# Designing a minibinder for glutamate 5-kinase

Our target is bacterial glutamate 5-kinase, possibly just one domain of it.

Target sequence: MDCPCAARAGTLTVDAGAREAIVGGKRSLLPSGVRHVDGDFGRGDPVDLADAHGAVFARGLSAYDANELRRIAGRHTADIEAVLGYRYLDEAVHRDDLAVL

Starting binder: QSREKRRLMRYFKAEKNVLKKLEKKDDKDLKRYSVRETKKFLKKMNKRVLRVFKIGGNDKNAEKFRKIMKKVDDADIDELIELLDEIIDLLKS

Modelled complex:
Amino acid sequence: MDCPCAARAGTLTVDAGAREAIVGGKRSLLPSGVRHVDGDFGRGDPVDLADAHGAVFARGLSAYDANELRRIAGRHTADIEAVLGYRYLDEAVHRDDLAVL
Amino acid sequence: QSREKRRLMRYFKAEKNVLKKLEKKDDKDLKRYSVRETKKFLKKMNKRVLRVFKIGGNDKNAEKFRKIMKKVDDADIDELIELLDEIIDLLKS
């Protein structure tokens, strides 16, 4: 059995505009705000949200796995289905599953 | 706990909707991949769902959920859609 208690999630590098929206506006993280994806994780796994300097400012549950996020990072929400062939949520991390540190 | 119910329902509805869309497509590899990933997702959510029922004192729904989860590994896409519907209904009640 893989050990979920030891699983380290991933880290999403978030652009400055998206960080401001999340911290100040309590908004969800959209794929368009994701600049880089580190690690391997599945849908529903915890991930850190970091600024361009590597400072983690939030944590949340990813709506997509790491490979899916790499494919849609920087893309508009409307492009998700065209890129992946399906769309679970409009958000990379929904505000209901996001905790600002 | 009401907030956690809403979160879980949102996730399971999204999983169901994607599978319903894919069941209509003629892409066996994508269907197989998506079924596998939904099963993995359900297993990750197992403890969160059971915790919702435990905190609510709903032992009956917890037991029904455990029975649903026993069927997950062997489910095809149509069966998995039905199991997701059942889970959503339990969370509503």
């Amino acid at each position: 059995m893989d050990c979920p208690c030891a699983a380290r999630a991933g880290t999403l590098t978030v652009d400055a505009g998206a960080r401001e929206a999340i911290v100040g506006g309590k908004r969800s993280l959209l794929p368009s705000g994701v600049r880089h994806v580190d690690g391997d994780f599945g849908r529903g796994d915890p991930v850190d949200l970091a600024d361009a300097h590597g400072a983690v400012f939030a944590r949340g549950l990813s709506a997509y796995d790491a490979n899916e996020l790499r494919r849609i990072a920087g893309r508009h929400t409307a492009d998700i289905e065209a890129v992946l062939g399906y769309r679970y949520l409009d958000e990379a991390v929904h505000r209901d599953d996001l905790a600002v540190l | 706990q009401s907030r956690e119910k809403r979160r879980l329902m949102r996730y399971f509805k999204a999983e169901k909707n994607v599978l319903k869309k894919l069941e209509k497509k003629d892409d066996k590899d994508l269907k197989r991949y998506s079924v596998r990933e939904t099963k993995k997702f359900l297993k990750k959510m197992n403890k969160r769902v059971l915790r919702v029922f435990k905190i609510g004192g709903n032992d009956k729904n917890a037991e029904k959920f455990r029975k649903i989860m026993k069927k997950v590994d062997d489910a095809d896409i149509d069966e998995l859609i039905e199991l997701l519907d059942e889970i959503i209904d339990l969370l509503k009640s």

Every structure and outcome here comes from computational prediction, with nothing measured in an assay.

## 1. K16R

We begin with K16R, and this variant, modelled with the target, seems no different as a binder. Position 16 is in the binder's first helix, and neither lysine nor arginine makes a lasting contact from there. The charge stays the same, and so does our working design.

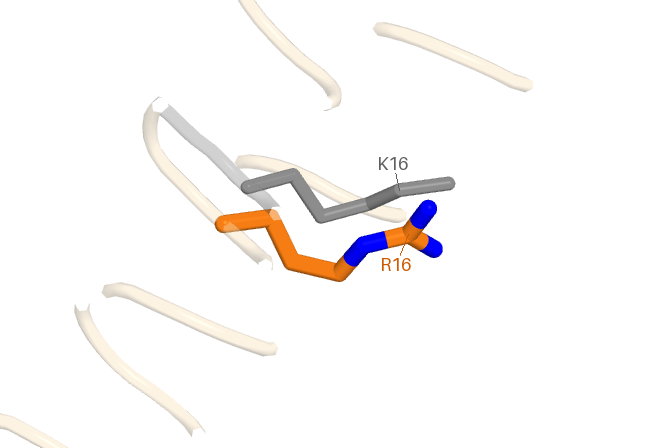
K16R, with the old side chain in gray and the new in orange; target residues, blue in these close-ups, are too distant to be drawn here. Each close-up shows one of several predicted models, with close polar atoms joined by dashes; the text follows the consensus of the predictions, so the two can differ.

## 2. E15A

Grafting E15A onto the working design greatly improves its predicted grip. The glutamate, in helix 1, forms a salt bridge with target R43 and rests against target Y88. Alanine only grazes Y88, and binder Y11 also stops packing against target D97.

So we see only losses, and the contacts don't explain the gain. Perhaps holding a charged group against that ring costs more than the salt bridge repays. We carry E15A forward.

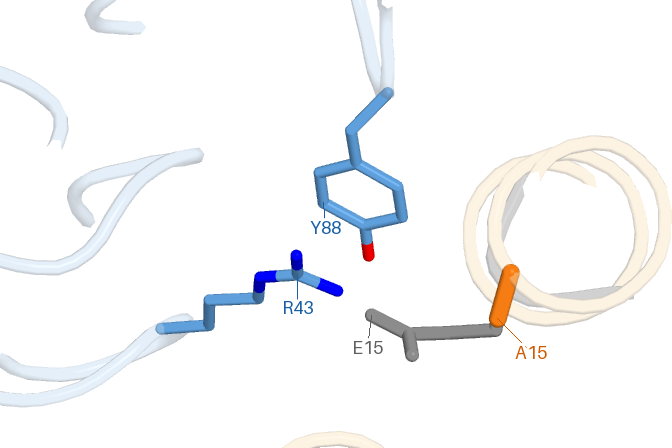
E15A beside target R43 and Y88.

## 3. K21N

The predicted affinity with K21N about equals that of the working design. Asparagine gives up the salt bridge from helix 1 to target E81, but binder K25, in the following loop, picks up that same partner. One lysine may simply be covering for another. We keep K21.

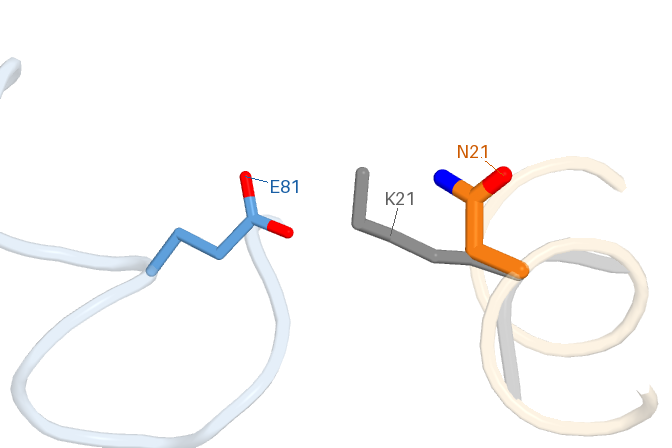
K21N near target E81.

## 4. R3A, A14R and K25H

If we apply R3A, A14R and K25H together, predicted binding drops sharply. R14 still packs against target Y88 and L89, and adds a hydrogen bond to the Y88 backbone. But A3 loses a salt bridge to target D96, and H25 loses a hydrogen bond to the backbone of target G85. Binder R7 and R10 also give up polar contacts with D96.

Loosening both ends of helix 1 could outweigh the new bond, though we can't blame any one mutation. We take none of them.

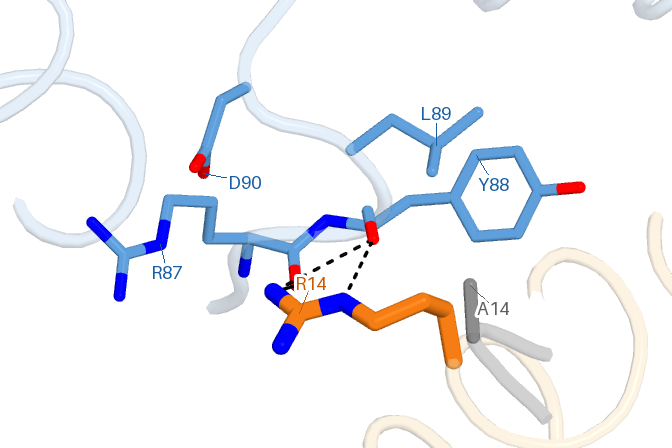
A14R among target R87, Y88, L89 and D90.

## 5. Y33K

The Y33K variant, modelled in the complex, looks like a weaker binder. This tyrosine in helix 2 hydrogen-bonds to target D65. You might expect lysine to pair with that aspartate, but it finds no stable partner, and binder K25 loses its bond to target G85 as well. The rigid ring probably positions a donor in a way a flexible chain cannot. Y33 stays.

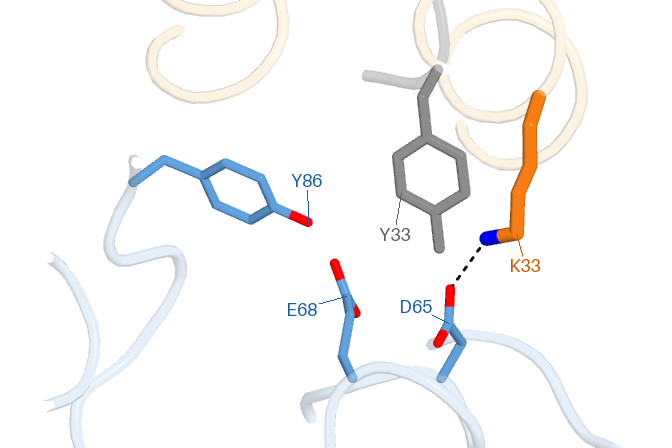
Y33K with target D65, E68 and Y86.

## 6. A14Y

Putting A14Y into the working design greatly loosens its predicted grip. Alanine's methyl group sits against target Y88 and L89. With tyrosine there, the binder can't be placed reliably, so we have no new contacts to inspect. A reasonable inference is that the ring is too big for this spot, and we keep alanine.

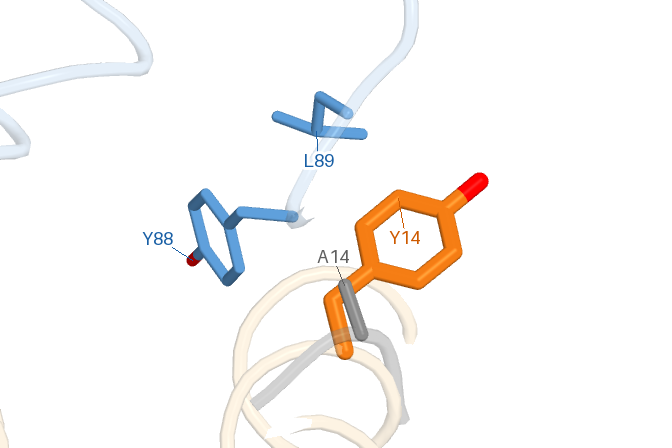
A14Y next to target Y88 and L89.

## 7. Y11M

The affinity predicted for Y11M trails that of the working design. From helix 1, tyrosine packs against target L89 and hydrogen-bonds to target D97. Methionine does neither and only brushes target Y88. It is hydrophobic, but it may lack the broad, stiff shape this surface suits. We leave it behind.

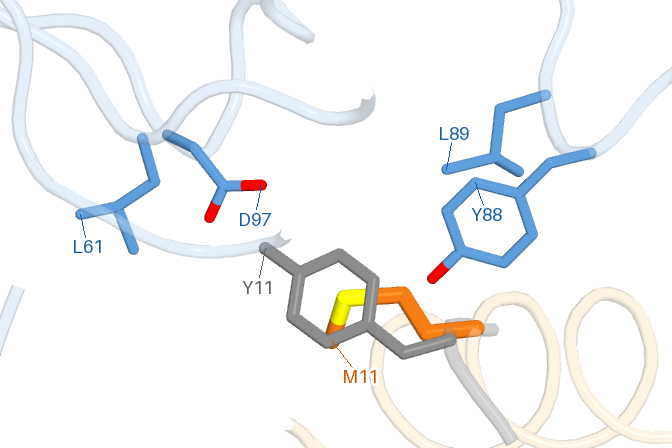
Y11M with target L61, Y88, L89 and D97.

## 8. S34N

If we apply S34N, predicted binding rises a great deal. Serine, in helix 2, hardly reaches target Y86. Asparagine packs against that ring and hydrogen-bonds to target R43.

Its neighbours gain too: binder Y33 now packs against target E68, binder E37 against R43, and binder K25 forms a salt bridge with target E81. A slightly longer, neutral polar side chain seems to fill a gap and help this whole region settle. S34N joins the working design.

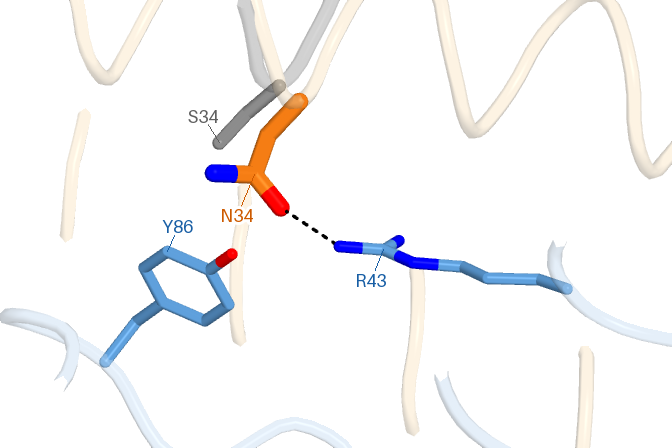
S34N with target R43 and Y86.

## 9. R10N, N34E and F41E

The variant carrying R10N, N34E and F41E is modelled as a far weaker binder. No trustworthy arrangement emerges, so consider what we remove. R10 contacts target H94 and D96, N34 engages target R43 and Y86, and F41, in helix 2, lies against target R43 and G44.

The mutations also push the binder's charge negative, facing a site with several aspartates. Lost packing and repulsion could both contribute, and we can't separate them. The working design stands.

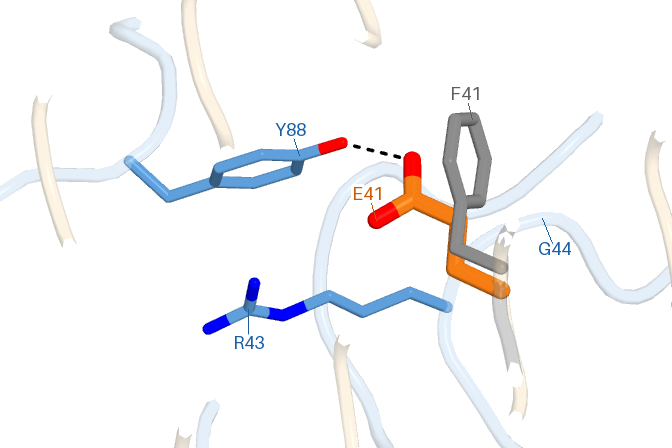
F41E beside target R43, G44 and Y88.

## 10. A14G

Grafting A14G onto the working design greatly weakens its predicted hold. Without the methyl group, packing against target Y88 and L89 fades to a faint touch on Y88. Glycine also tends to destabilize helices. Either effect could matter in this version of the binder, and we retain A14.

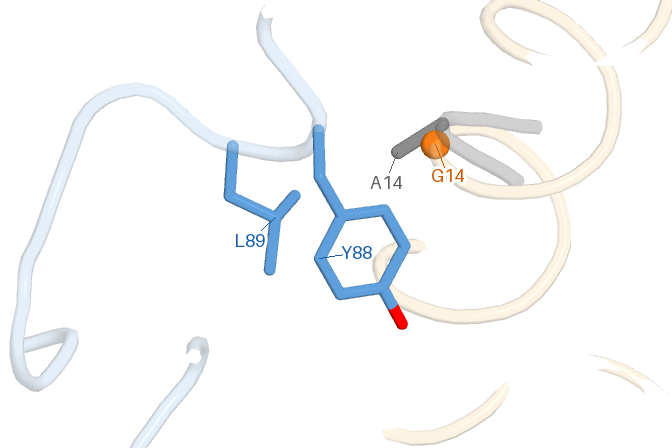
A14G opposite target Y88 and L89.

## 11. R10H

The affinity expected with R10H roughly matches that of the working design. Arginine packs against and hydrogen-bonds to target H94, and forms a salt bridge with target D96. Histidine trades all that for packing against target L89. Apparently this helix 1 position can serve in more than one way. With no clear gain, we keep R10.

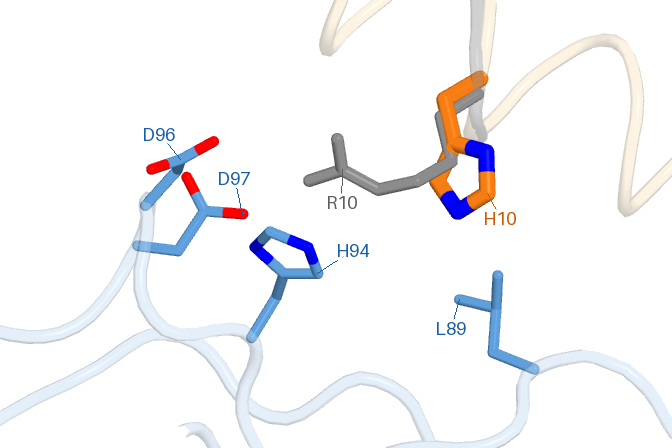
R10H with target L89, H94, D96 and D97.

## 12. V18I, E37D and F41G

If V18I, E37D and F41G go in together, predicted binding falls steeply. I18, in helix 1, preserves valine's packing against target Y86 and Y88. D37 forms a salt bridge with target R43, where glutamate packs against it. G41, though, loses the ring's contacts with target R43 and G44.

Further away, binder K25, L30 and Y33 lose contacts with target E81, G85 and E68, respectively. Replacing a ring with glycine inside a helix is a natural suspect, but this design doesn't isolate it. We discard the set.

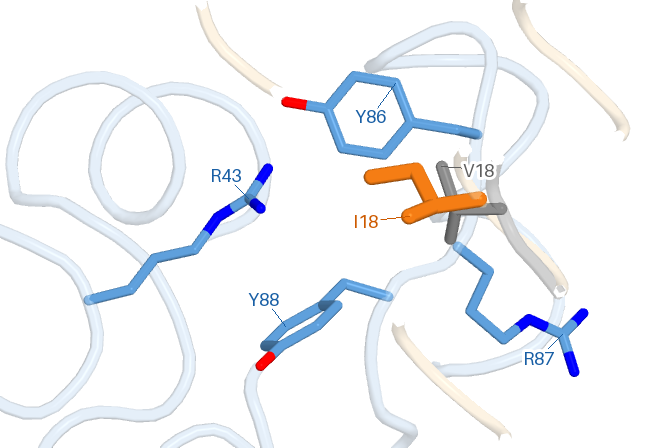
V18I with target R43, Y86, R87 and Y88.

## 13. A14L, A15E and L30F

Modelled with the target, the A14L, A15E and L30F variant seems a much weaker binder. Its placement is too uncertain for us to read contacts. We have enlarged A14 against target Y88 and L89, and replaced L30, which lies in helix 2 against target G85 and Y86, with a ring. We have also restored the glutamate whose removal helped earlier. Crowding is plausible, with the blame unassigned, and none of these goes forward.

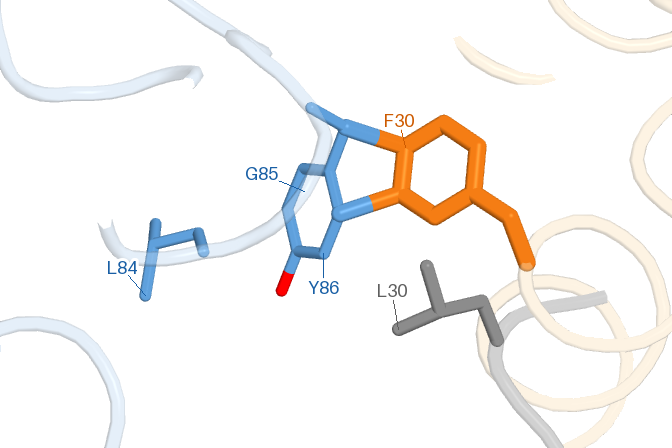
L30F near target L84, G85 and Y86.

## 14. R48H

Adding R48H to the working design leaves its predicted grip essentially unchanged. In the starting binder, this helix 2 arginine forms a salt bridge with target D97, but by now it only skims D97 and L61. Histidine makes no lasting contact, so there seems to be little to lose. We keep R48.

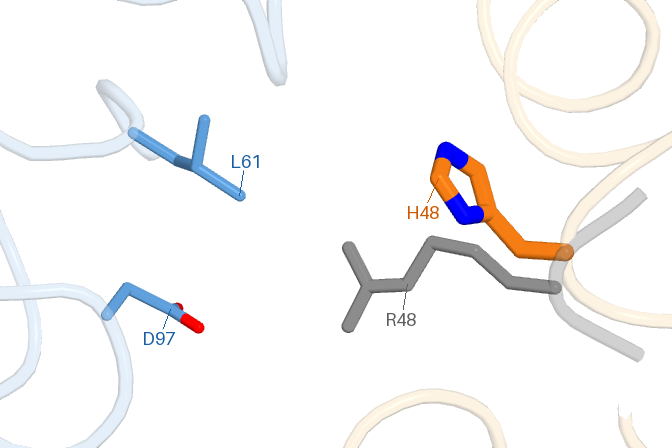
R48H near target L61 and D97.

## 15. R7T, Y11F and E23K

The predicted affinity conferred by R7T, Y11F and E23K exceeds that of the working design. T7, in helix 1, gives up arginine's contacts with target D96 and its salt bridge to D97, and instead packs against and hydrogen-bonds to D97.

F11 loses tyrosine's contacts with D97 but now packs against target G44, A63 and Y88 as well as L89, while its backbone hydrogen-bonds to Y88. Binder R10 also comes to rest on L89. Position 23 stays out of contact.

One reading is that the ring, without its hydroxyl, settles into a hydrophobic recess while threonine takes over at D97. We can't credit any mutation alone, and all three enter the working design.

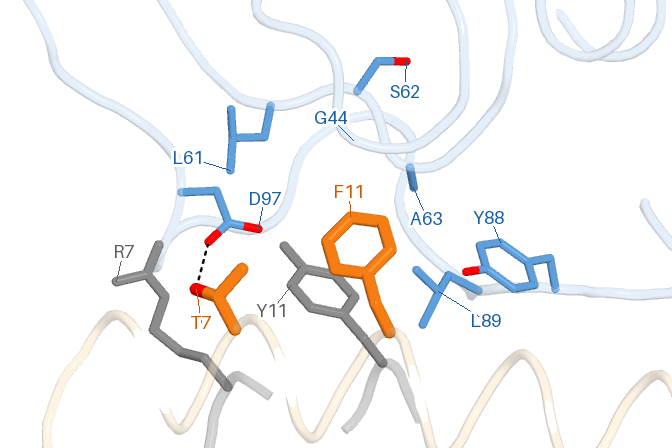
Y11F and R7T with target G44, L61, S62, A63, Y88, L89 and D97.

## 16. E37S

If we apply E37S, predicted binding stays about flat. The glutamate in helix 2 packs against target R43 but sits near the like charge of target D65. Serine keeps contact with R43 and removes that apparent repulsion. The repulsion may be mild, or offset by attraction to R43. We stay with E37.

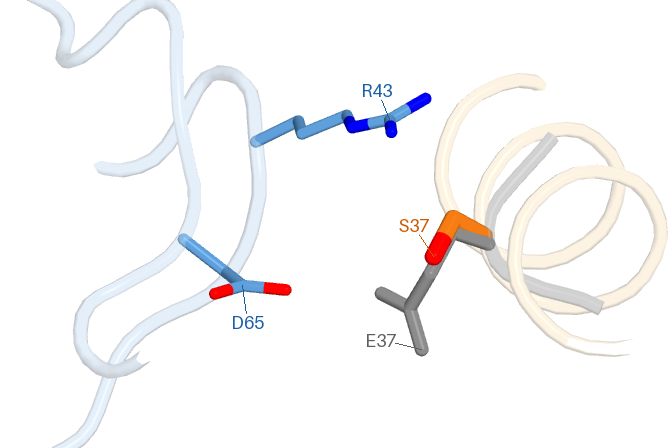
E37S with target R43 and D65.

## 17. Y33E

The Y33E variant appears, in the model, to bind more weakly. Glutamate loses tyrosine's hydrogen bond to target D65 and its packing against target E68, and brings a negative charge toward both. But remember that lysine also does worse here. The loss of tyrosine's shape and hydroxyl therefore seems a better explanation than charge alone. We keep Y33.

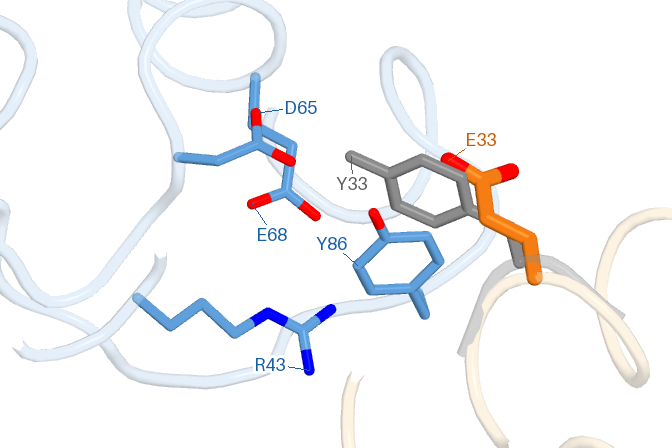
Y33E with target R43, D65, E68 and Y86.

## 18. A14G, E37S and K92E

Grafting A14G, E37S and K92E onto the working design leaves its predicted hold about the same. G14 only brushes target Y88 and L89, S37 still packs against target R43, and position 92, in helix 4, makes no contact with either side chain.

Notice the contrast with design 10, where A14G alone is very costly. Perhaps F11, which now packs against both Y88 and L89, makes the methyl group less necessary, though the accompanying mutations could play a part. The working design is unchanged.

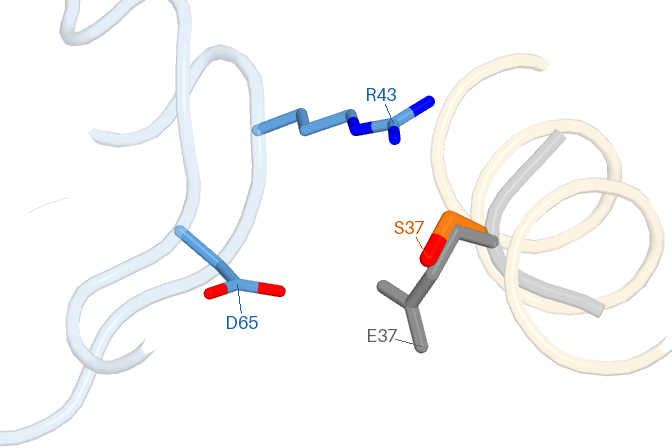
E37S beside target R43 and D65.

## 19. K5R, A14G and K25R

The affinity predicted with K5R, A14G and K25R is about level with that of the working design. Position 5, in helix 1, remains out of contact. R25 keeps the hydrogen bond to the backbone of target G85 but loses the salt bridge to target E81.

G14 again makes only light contact with target Y88 and L89. Seeing it tolerated with different companions suggests that the mutations from design 15 reduce the reliance on alanine. We adopt none of these.

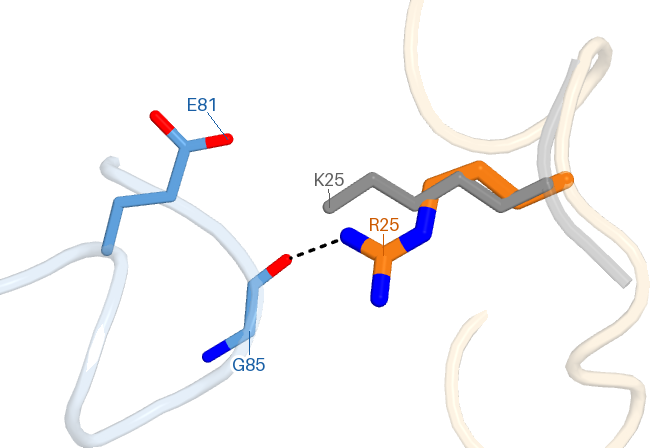
K25R near target E81 and G85.

## What this target wants

Our best binder is design 15, which carries R7T, Y11F, E15A, E23K and S34N. It is predicted to bind far better than the starting sequence, with a confidently modelled interface.

Final binder: QSREKRTLMRFFKAAKNVLKKLKKKDDKDLKRYNVRETKKFLKKMNKRVLRVFKIGGNDKNAEKFRKIMKKVDDADIDELIELLDEIIDLLKS

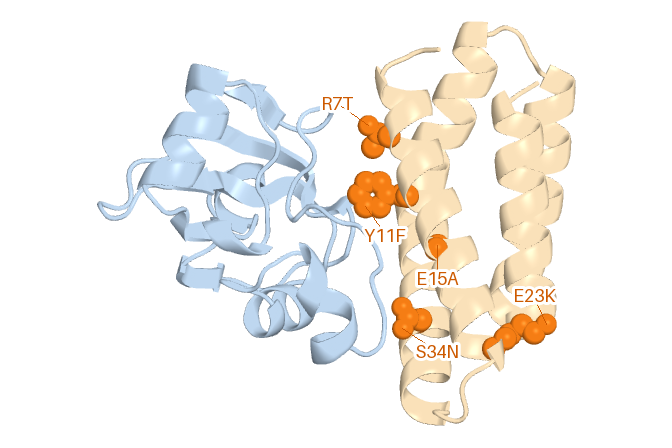
The whole final complex, with the target in pale blue, the binder in pale orange and the side chains that differ from the start as orange spheres.

The predictions favor close hydrophobic packing on the target loop holding Y86, Y88 and L89, supplied by binder F11, A14, V18 and L30. Position 11 seems to want an aromatic ring, with phenylalanine in the best combination. Positions 14 and 15 do well small. Alanine is the safest choice at 14, where glycine is tolerated only in the later background. At 15, alanine is strongly preferred to glutamate, despite the lost salt bridge.

On helix 2, the predictions favor tyrosine at 33, facing target D65 and E68, and asparagine at 34, linking target R43 and Y86. F41 covers target R43 and G44 and looks worth keeping, although we only change it in combinations.

Polar contacts surround this core. Binder R3, R6, T7 and R10 engage target D96 and D97, binder K25 reaches target E81 and G85, and binder K44 pairs with target D45. Positions 10, 21, 37 and 48 each accept a substitution with little predicted effect.

The predictions argue against bulk at 14, a charged replacement for Y33 and methionine at 11. They also caution against choosing a residue just because it can make a salt bridge: on this surface, they appear to favor a side chain that fits.